# Side-chain changes in a nanobody against a Pseudidiomarina DUF3718 protein

The site on the DUF3718 domain-containing protein from Pseudidiomarina posed a problem of mixed chemistry. Its helices and adjoining loop placed hydrophobic side chains among both acidic and basic ones, so a binder had to cover nonpolar surface without burying unpaired charges.

Target sequence: MLLLAAIGTLLPITPVSAQALSGTDELALVFCTYVRDNDSNRLRSKLRAERLRMRDIYSSVRCNDSSLIQFALRHKSYDIGRYIASSVEPEDIQASGDYEWARQHQLLDNPIGQVLRARLTQ

Starting nanobody sequence: QVQLVESGGGLVQAGGSLRLSCAASGNIGGLYIMGWYRQTPGSQRELVATIFAEDGGDAGNTNYVDSVKGRFTISGDNAKNTVYLQMSSLKPEDTAVYYCNLKQPSRGGFGVDDYWGQGTQVTVSS

Predicted complex (target, then binder):
């Protein structure tokens, strides 16, 4: 009887972060919708429910070829965009090309652009 | 609710082409994913292609199962909530019922609502 209980408790718990986000359109749809709606509270709650941090998903989630920051800029979602821009690693911002993209689209004169400029001096 | 109407299925010889269409209507939000799945008897429904749709007409991200890359193209008309699957170089193994799908965020909670069409038969003869 103990062997049956031990078998049930010994199954490995698969990590959720990278595997759940790879190739999964549904999770991206949810995050992109929260960004479009400027709903930072639901974004943070969803991250907590999935046991993820913003930095865990930033490089893998694209909203119609936009990064989450670029998508926030397109939709003027300044509350959630500031949160995201403050929460991710500067290396991921640089790798996504977010500052240059925003400059080319004349989208730097806003609260997200202020955070992007500050992160570049790190 | 959301309703999906598929068209364009049929019988075609191997190497031929077909174009499937799916028109969505009803209570559709500003972001959604539309796509095509296919199923043969005795198997699970498998993803074929998806397209990310955004109100405002931007081109959406596409995704394909490896077995159709280079042969199938998904495209959309966001103004009509309609997607197309252009199938070329068809093979007998592409024979299946093709289902249109629409996914959008649930209004309550953190989930996604799924909607499915009735399916359209594609038969590729050798």
């Amino acid at each position: 009887m103990l062997l049956l209980a031990a078998i049930g408790t010994l199954l490995p718990i698969t990590p959720v972060s990278a595997q759940a986000l790879s190739g999964t359109d549904e999770l991206a749809l949810v995050f992109c919708t929260y960004v479009r709606d400027n709903d930072s509270n639901r974004l943070r709650s969803k991250l907590r429910a999935e046991r993820l941090r913003m930095r865990d998903i930033y490089s893998s989630v694209r909203c119609n070829d936009s990064s989450l920051i670029q998508f926030a800029l397109r939709h003027k979602s300044y509350d959630i965009g500031r949160y995201i821009a403050s929460s991710v690693e500067p290396e991921d911002i640089q790798a996504s090309g977010d500052y240059e993209w925003a400059r080319q689209h004349q989208l730097l004169d806003n609260p997200i652009g202020q955070v992007l400029r500050a992160r570049l001096t790190q | 609710q959301v309703q999906l109407v598929e068209s364009g299925g049929g019988l075609v010889q191997a190497g031929g082409s077909l174009r499937l269409s799916c028109a969505a209507s009803g209570n559709i939000g500003g972001l959604y994913i539309m796509g095509w799945y296919r199923q043969t008897p005795g198997s699970q429904r498998e993803l074929v292609a998806t397209i990310f749709a955004e109100d405002g007409g931007d081109a959406g991200n596409t995704n394909y199962v490896d077995s159709v890359k280079g042969r199938f193209t998904i495209s959309g008309d966001n103004a009509k909530n309609t997607v197309y699957l252009q199938m070329s170089s068809l093979k007998p193994e592409d024979t299946a019922v093709y289902y249109c799908n629409l996914k959008q965020p649930s209004r309550g909670g953190f989930g996604v609502d799924d909607y499915w069409g009735q399916g359209t038969q594609v038969t590729v003869s050798s």

All structures, and all gains, losses and ties in binding, were estimated by computation rather than measured. Residues are numbered sequentially along each chain, not by an antibody scheme.

In the starting model, binder L31 and I33 in CDR1 and F52 in CDR2 lay against the target helix bearing L29 and C32. Binder E54 paired with target R74, while CDR3 reached target residues from E26 to K46. This nanobody served as the first working design.

Design 1. Against the target, the E54D form was predicted to perform worse than the working design. Binder E54 had formed a salt bridge with target R74, hydrogen-bonded to N64 and H75, and rested against F71. Aspartate only grazed N64, F71 and H75 and lost the bridge, although binder D55 gained one with target R36. The shorter acid probably lacked the necessary reach.

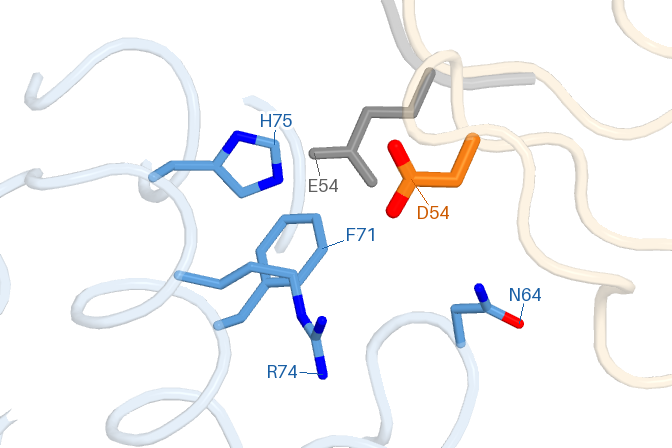
E54D is shown with the old side chain in gray, the new one in orange, and target N64, F71, R74 and H75 in blue. Here and below, any dashes link polar atoms that lie close in one sampled model; a bond that most other predictions lack is treated as absent in the text.

Design 2. With K103I/P105D on the binder, predicted binding fell sharply. In CDR3, K103 had formed a salt bridge with target E26, and P105 had covered target L29 and T33. The variant could not be placed reliably. Removing a positive charge and adding a negative one near an acidic, partly hydrophobic surface were both plausible causes.

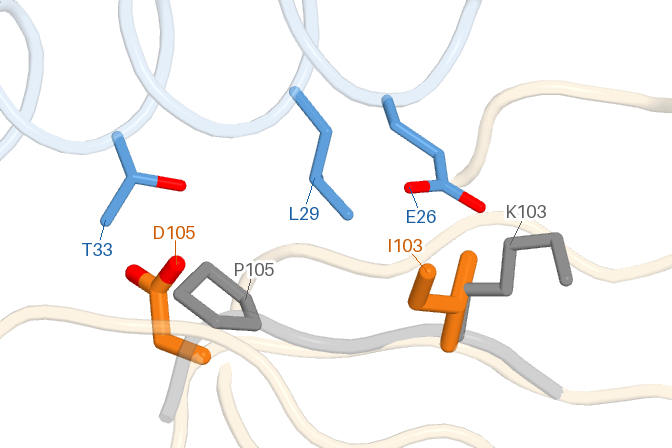
K103I/P105D is overlaid on the earlier pose beside target E26, L29 and T33.

Design 3. The Y32I/D58Y variant was predicted to bind about as well as the working design. Binder position 32 in CDR1 only brushed target L29 with either side chain, and position 58 in CDR2 had no stable contact before or after. Neither change was kept.

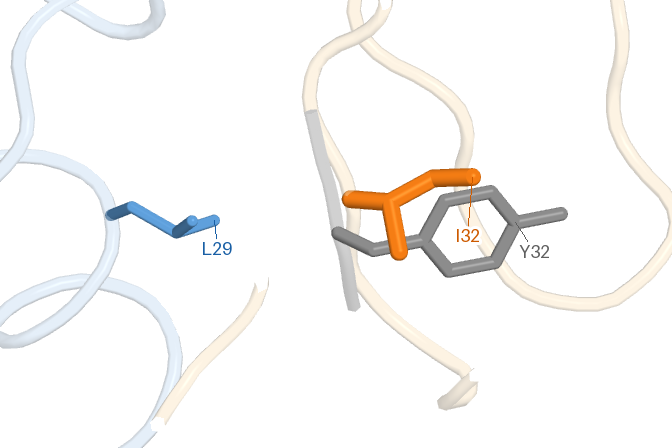
Y32I is shown with target L29.

Design 4. In terms of computed binding, G29R/A53L was neither a gain nor a loss. Binder positions 29 in CDR1 and 53 in CDR2 made no lasting target contact, even with the larger side chains. The working design stood.

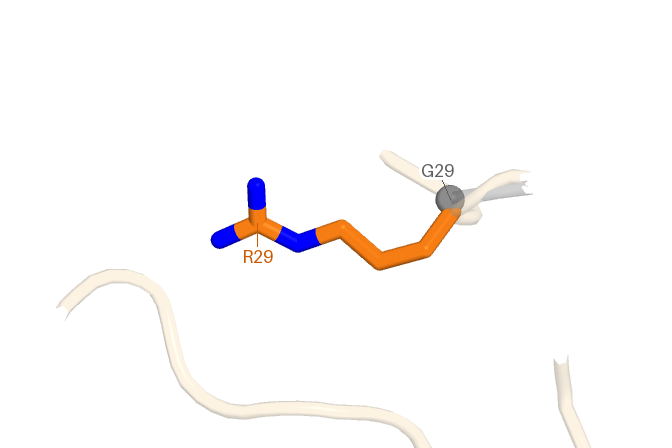
G29R is shown with the old binder overlaid on the new pose and no target residue close enough to draw.

Design 5. The binding prediction for V112R was a large loss. Binder V112 in CDR3 had nestled against target E26 and L29, and no dependable pose emerged with arginine. Although arginine could in principle pair with E26, this position apparently suited a compact, nonpolar side chain.

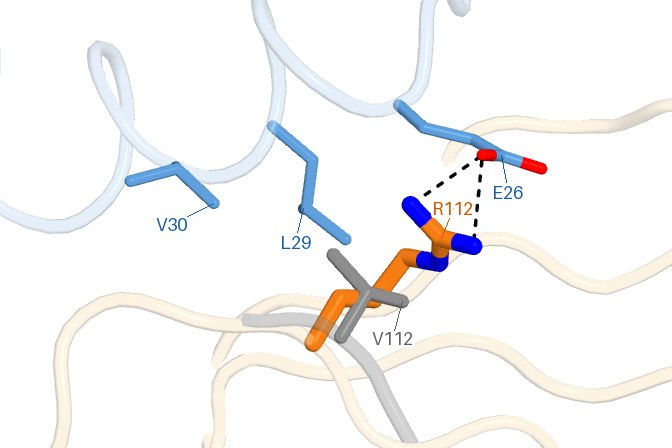
V112R is shown with target E26, L29 and V30.

Design 6. Making K103N/G109S was expected to compromise binding severely. The variant had no well-defined placement on the target. Neutral asparagine could not preserve the salt bridge to target E26, and serine may have restricted the CDR3 backbone where G109 had hydrogen-bonded to target R42. Together with design 2, this implicated binder K103 without isolating it.

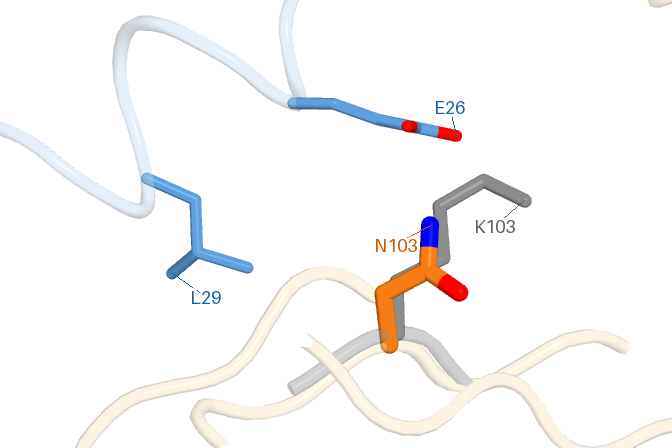
K103N is overlaid on the earlier pose beside target E26 and L29.

Design 7. The L31T/I33L form was modelled as performing on a par with the working design. Binder L31 had contacted target C32, T33, R36 and F71, whereas threonine hydrogen-bonded to T33 and stayed against R36. The pose shifted, and binder residue 33 moved from target L29 to L21. Binder P105 gained contact with target V30, while binder N61 left target D65. These exchanges seemed to balance, and the changes were not kept.

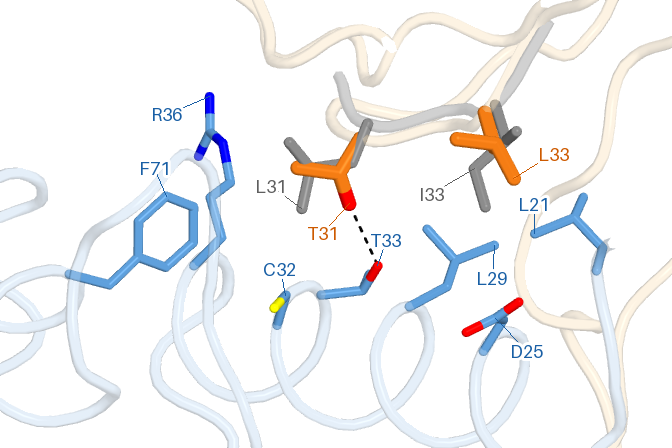
L31T/I33L is shown with target L21, D25, L29, C32, T33, R36 and F71.

Design 8. With I33V/G108P on the binder, predicted binding went down. The smaller valine scarcely reached target L29. Proline in CDR3, like the glycine before it, made no stable contact, but binder F110 lost its packing and backbone hydrogen bond with target K46. Either looser packing or a stiffer loop could have been responsible.

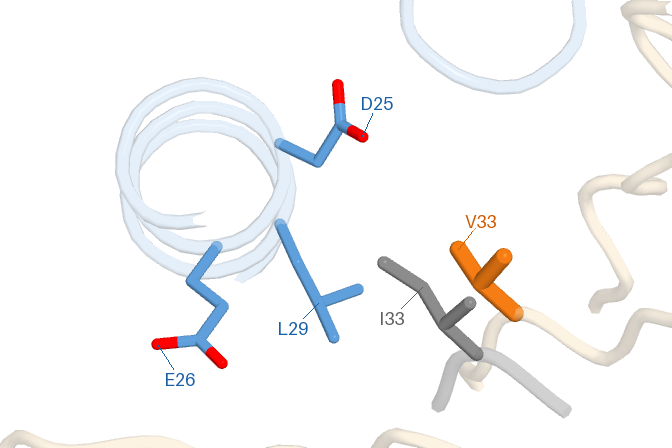
I33V is shown with target D25, E26 and L29.

Design 9. The G30S/F110D variant was predicted to bind better. In CDR1, serine hydrogen-bonded to target R36, which glycine had only skimmed. In CDR3, F110 had lain against target Y34, S45 and K46; aspartate instead hydrogen-bonded to Y34 and kept the backbone bond to K46. Binder F52 and E54 gained packing with target C63 and N64, respectively, and the backbone bond to N64 passed from binder N61, which also lost its packing there, to G60. An acid plausibly suited the basic surroundings of target R42 and K46, but neither change could be credited alone. Both entered the working design.

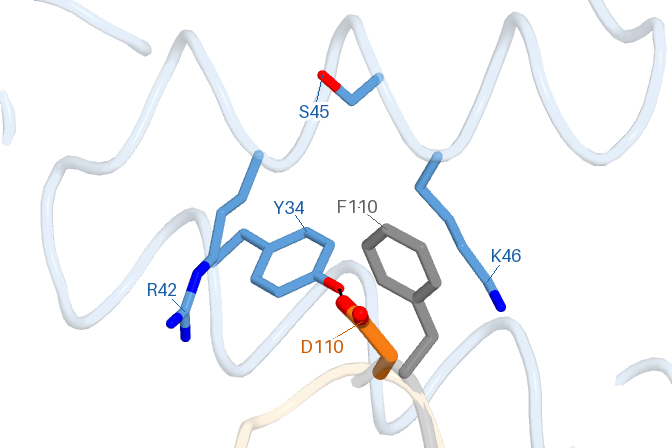
F110D is shown with target Y34, R42, S45 and K46.

Design 10. In terms of predicted binding, S30E/F52Y was a large step backward. Binder residue 30 traded its hydrogen bond to target R36 for one to H75. Binder F52 had contacted target L29, C32, C63 and N64, whereas tyrosine retained only N64 and hydrogen-bonded to D25. In the shifted pose, binder L31 lost target R36 and binder E54 lost target N64. The new bonds, including a salt bridge from binder D55 to target R74, apparently did not compensate.

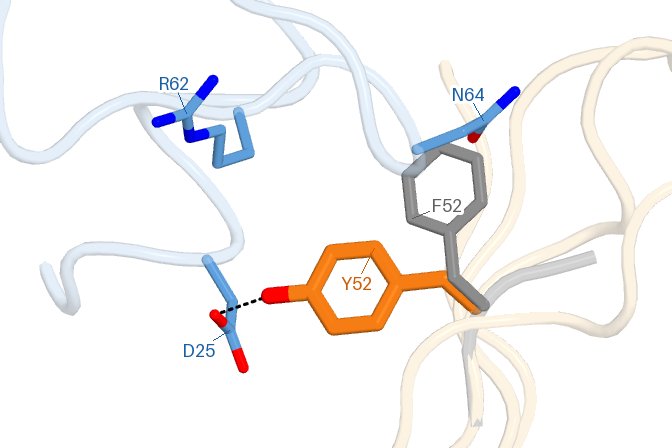
F52Y is shown with target D25, R62 and N64, with the old binder overlaid on the new pose.

Design 11. The binding prediction for F52Y alone was a loss. Tyrosine stayed against target L29, C63 and N64 but left C32. Binder L31 exchanged target F71 for L29, and binder G60 and N61 lost hydrogen bonds to target N64, although N61 regained packing there. The added hydroxyl probably fitted poorly in this close-packed spot.

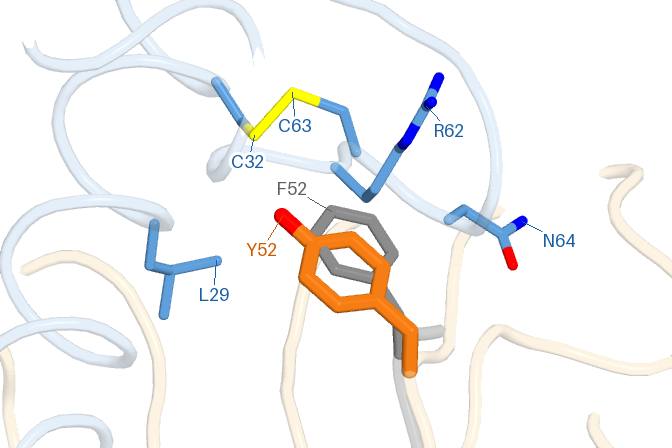
F52Y is shown with target L29, C32, R62, C63 and N64.

Design 12. Making Y32F/G108R was expected to leave binding essentially untouched. Binder residue 32 still only grazed target L29. Binder residue 108 hydrogen-bonded to target R42 through its backbone in both models, so the arginine side chain added no evident contact. Neither change was retained.

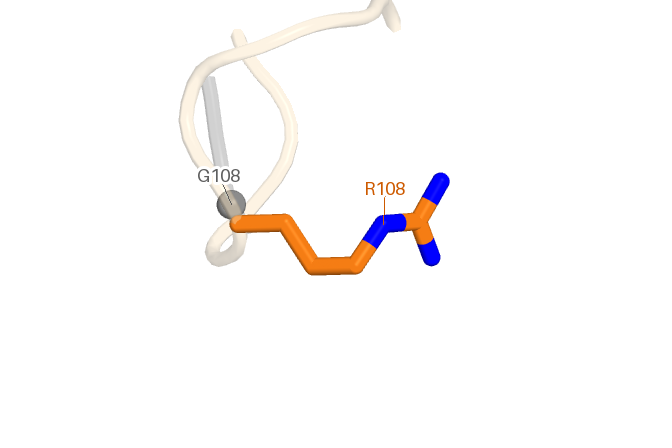
G108R is shown with no target residue near enough to draw.

Design 13. The E54D/V112F form was predicted to perform far worse than the working design, and its pose was uncertain. Shortening binder E54 had already been unfavorable alone. Phenylalanine may have added crowding where valine had fitted against target E26 and L29.

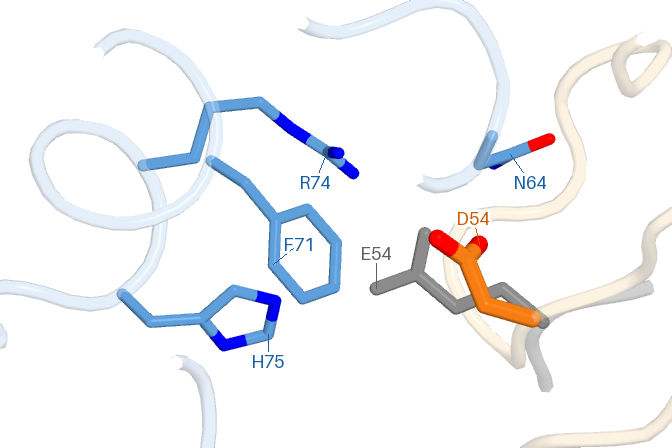
E54D is overlaid on the earlier pose beside target N64, F71, R74 and H75.

Design 14. With G57Y on the binder, predicted binding went up. Glycine at this CDR2 position had made no stable contact, whereas tyrosine lay against target R74 and hydrogen-bonded to it. A ring bearing a hydroxyl complements arginine's flat, hydrogen-bonding end, which probably explained the gain. The change joined the working design.

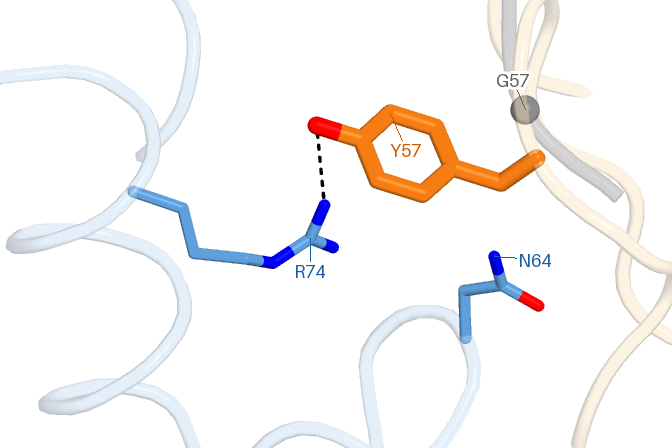
G57Y is shown with target N64 and R74.

Design 15. The E54M variant was predicted to bind far worse. Methionine contacted target C63, N64 and F71 but gave up the R74 salt bridge and the hydrogen bonds to N64 and H75. Binder F52 left target C63 and N64 and gained A28, while binder Y57 picked up target F71 and H75. Alongside E54D, this suggested that the position needed both length and charge.

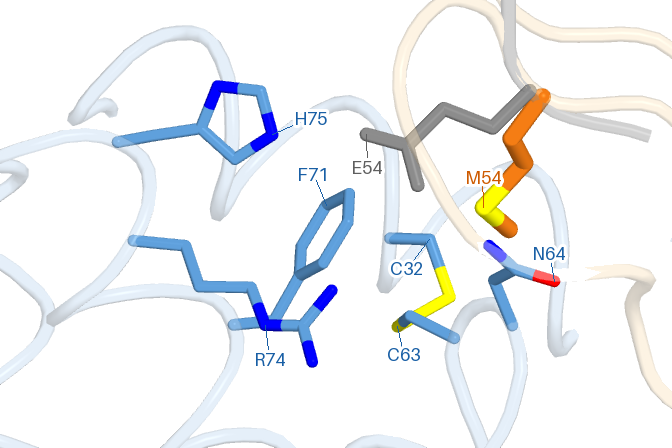
E54M is shown with target C32, C63, N64, F71, R74 and H75.

Design 16. In terms of computed binding, D55K/G108S was an improvement, and both changes were kept. Binder position 55 in CDR2 had no stable contact with either charge. Binder S108 made a backbone hydrogen bond to target R42, which glycine had barely reached in the working design. That bond had also appeared with glycine and arginine in design 12, so the contacts did not fully explain the gain.

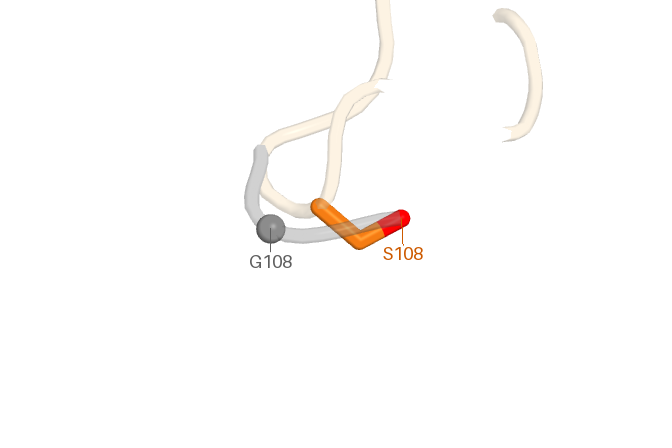
G108S is shown with no target residue within drawing range.

The best design overall was design 16, which carried G30S/D55K/G57Y/G108S/F110D. It was predicted to bind far better than the starting nanobody, with a confidently modelled interface.

Final sequence: QVQLVESGGGLVQAGGSLRLSCAASGNIGSLYIMGWYRQTPGSQRELVATIFAEKGYDAGNTNYVDSVKGRFTISGDNAKNTVYLQMSSLKPEDTAVYYCNLKQPSRSGDGVDDYWGQGTQVTVSS

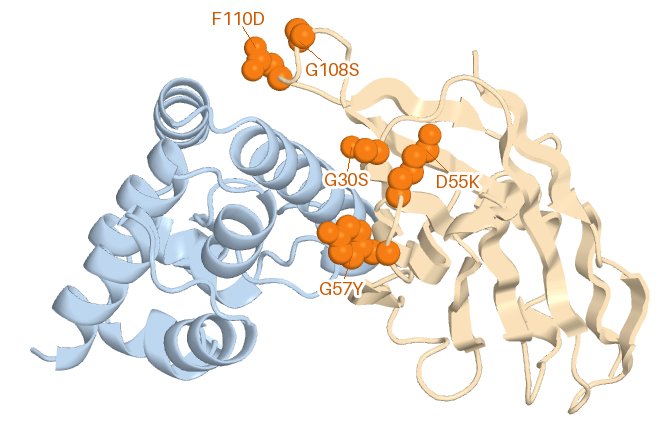
The final complex is shown with the target in pale blue, the binder in pale orange, and side chains that differ from the start as orange spheres.

The predictions favored a hydrophobic center bordered by matched polar groups. Binder F52, P105 and V112 covered target L29, with phenylalanine preferred to tyrosine at 52 and compact valine to arginine at 112. On one side, target R74 was best served by glutamate at binder position 54 and tyrosine at 57. Elsewhere, binder K103 paired with target E26, binder S30 hydrogen-bonded to target R36, and binder D110 engaged target Y34 and R42, although these positions were only changed in combination with others. Binder D58, G60 and N61 held the target's N64–D65 loop through hydrogen bonds involving backbone atoms.

The predictions argued against shortening or neutralizing binder E54, adding a hydroxyl to F52 or enlarging V112 and, less directly, against removing the charge of K103. Larger side chains that found no target partner brought no predicted benefit.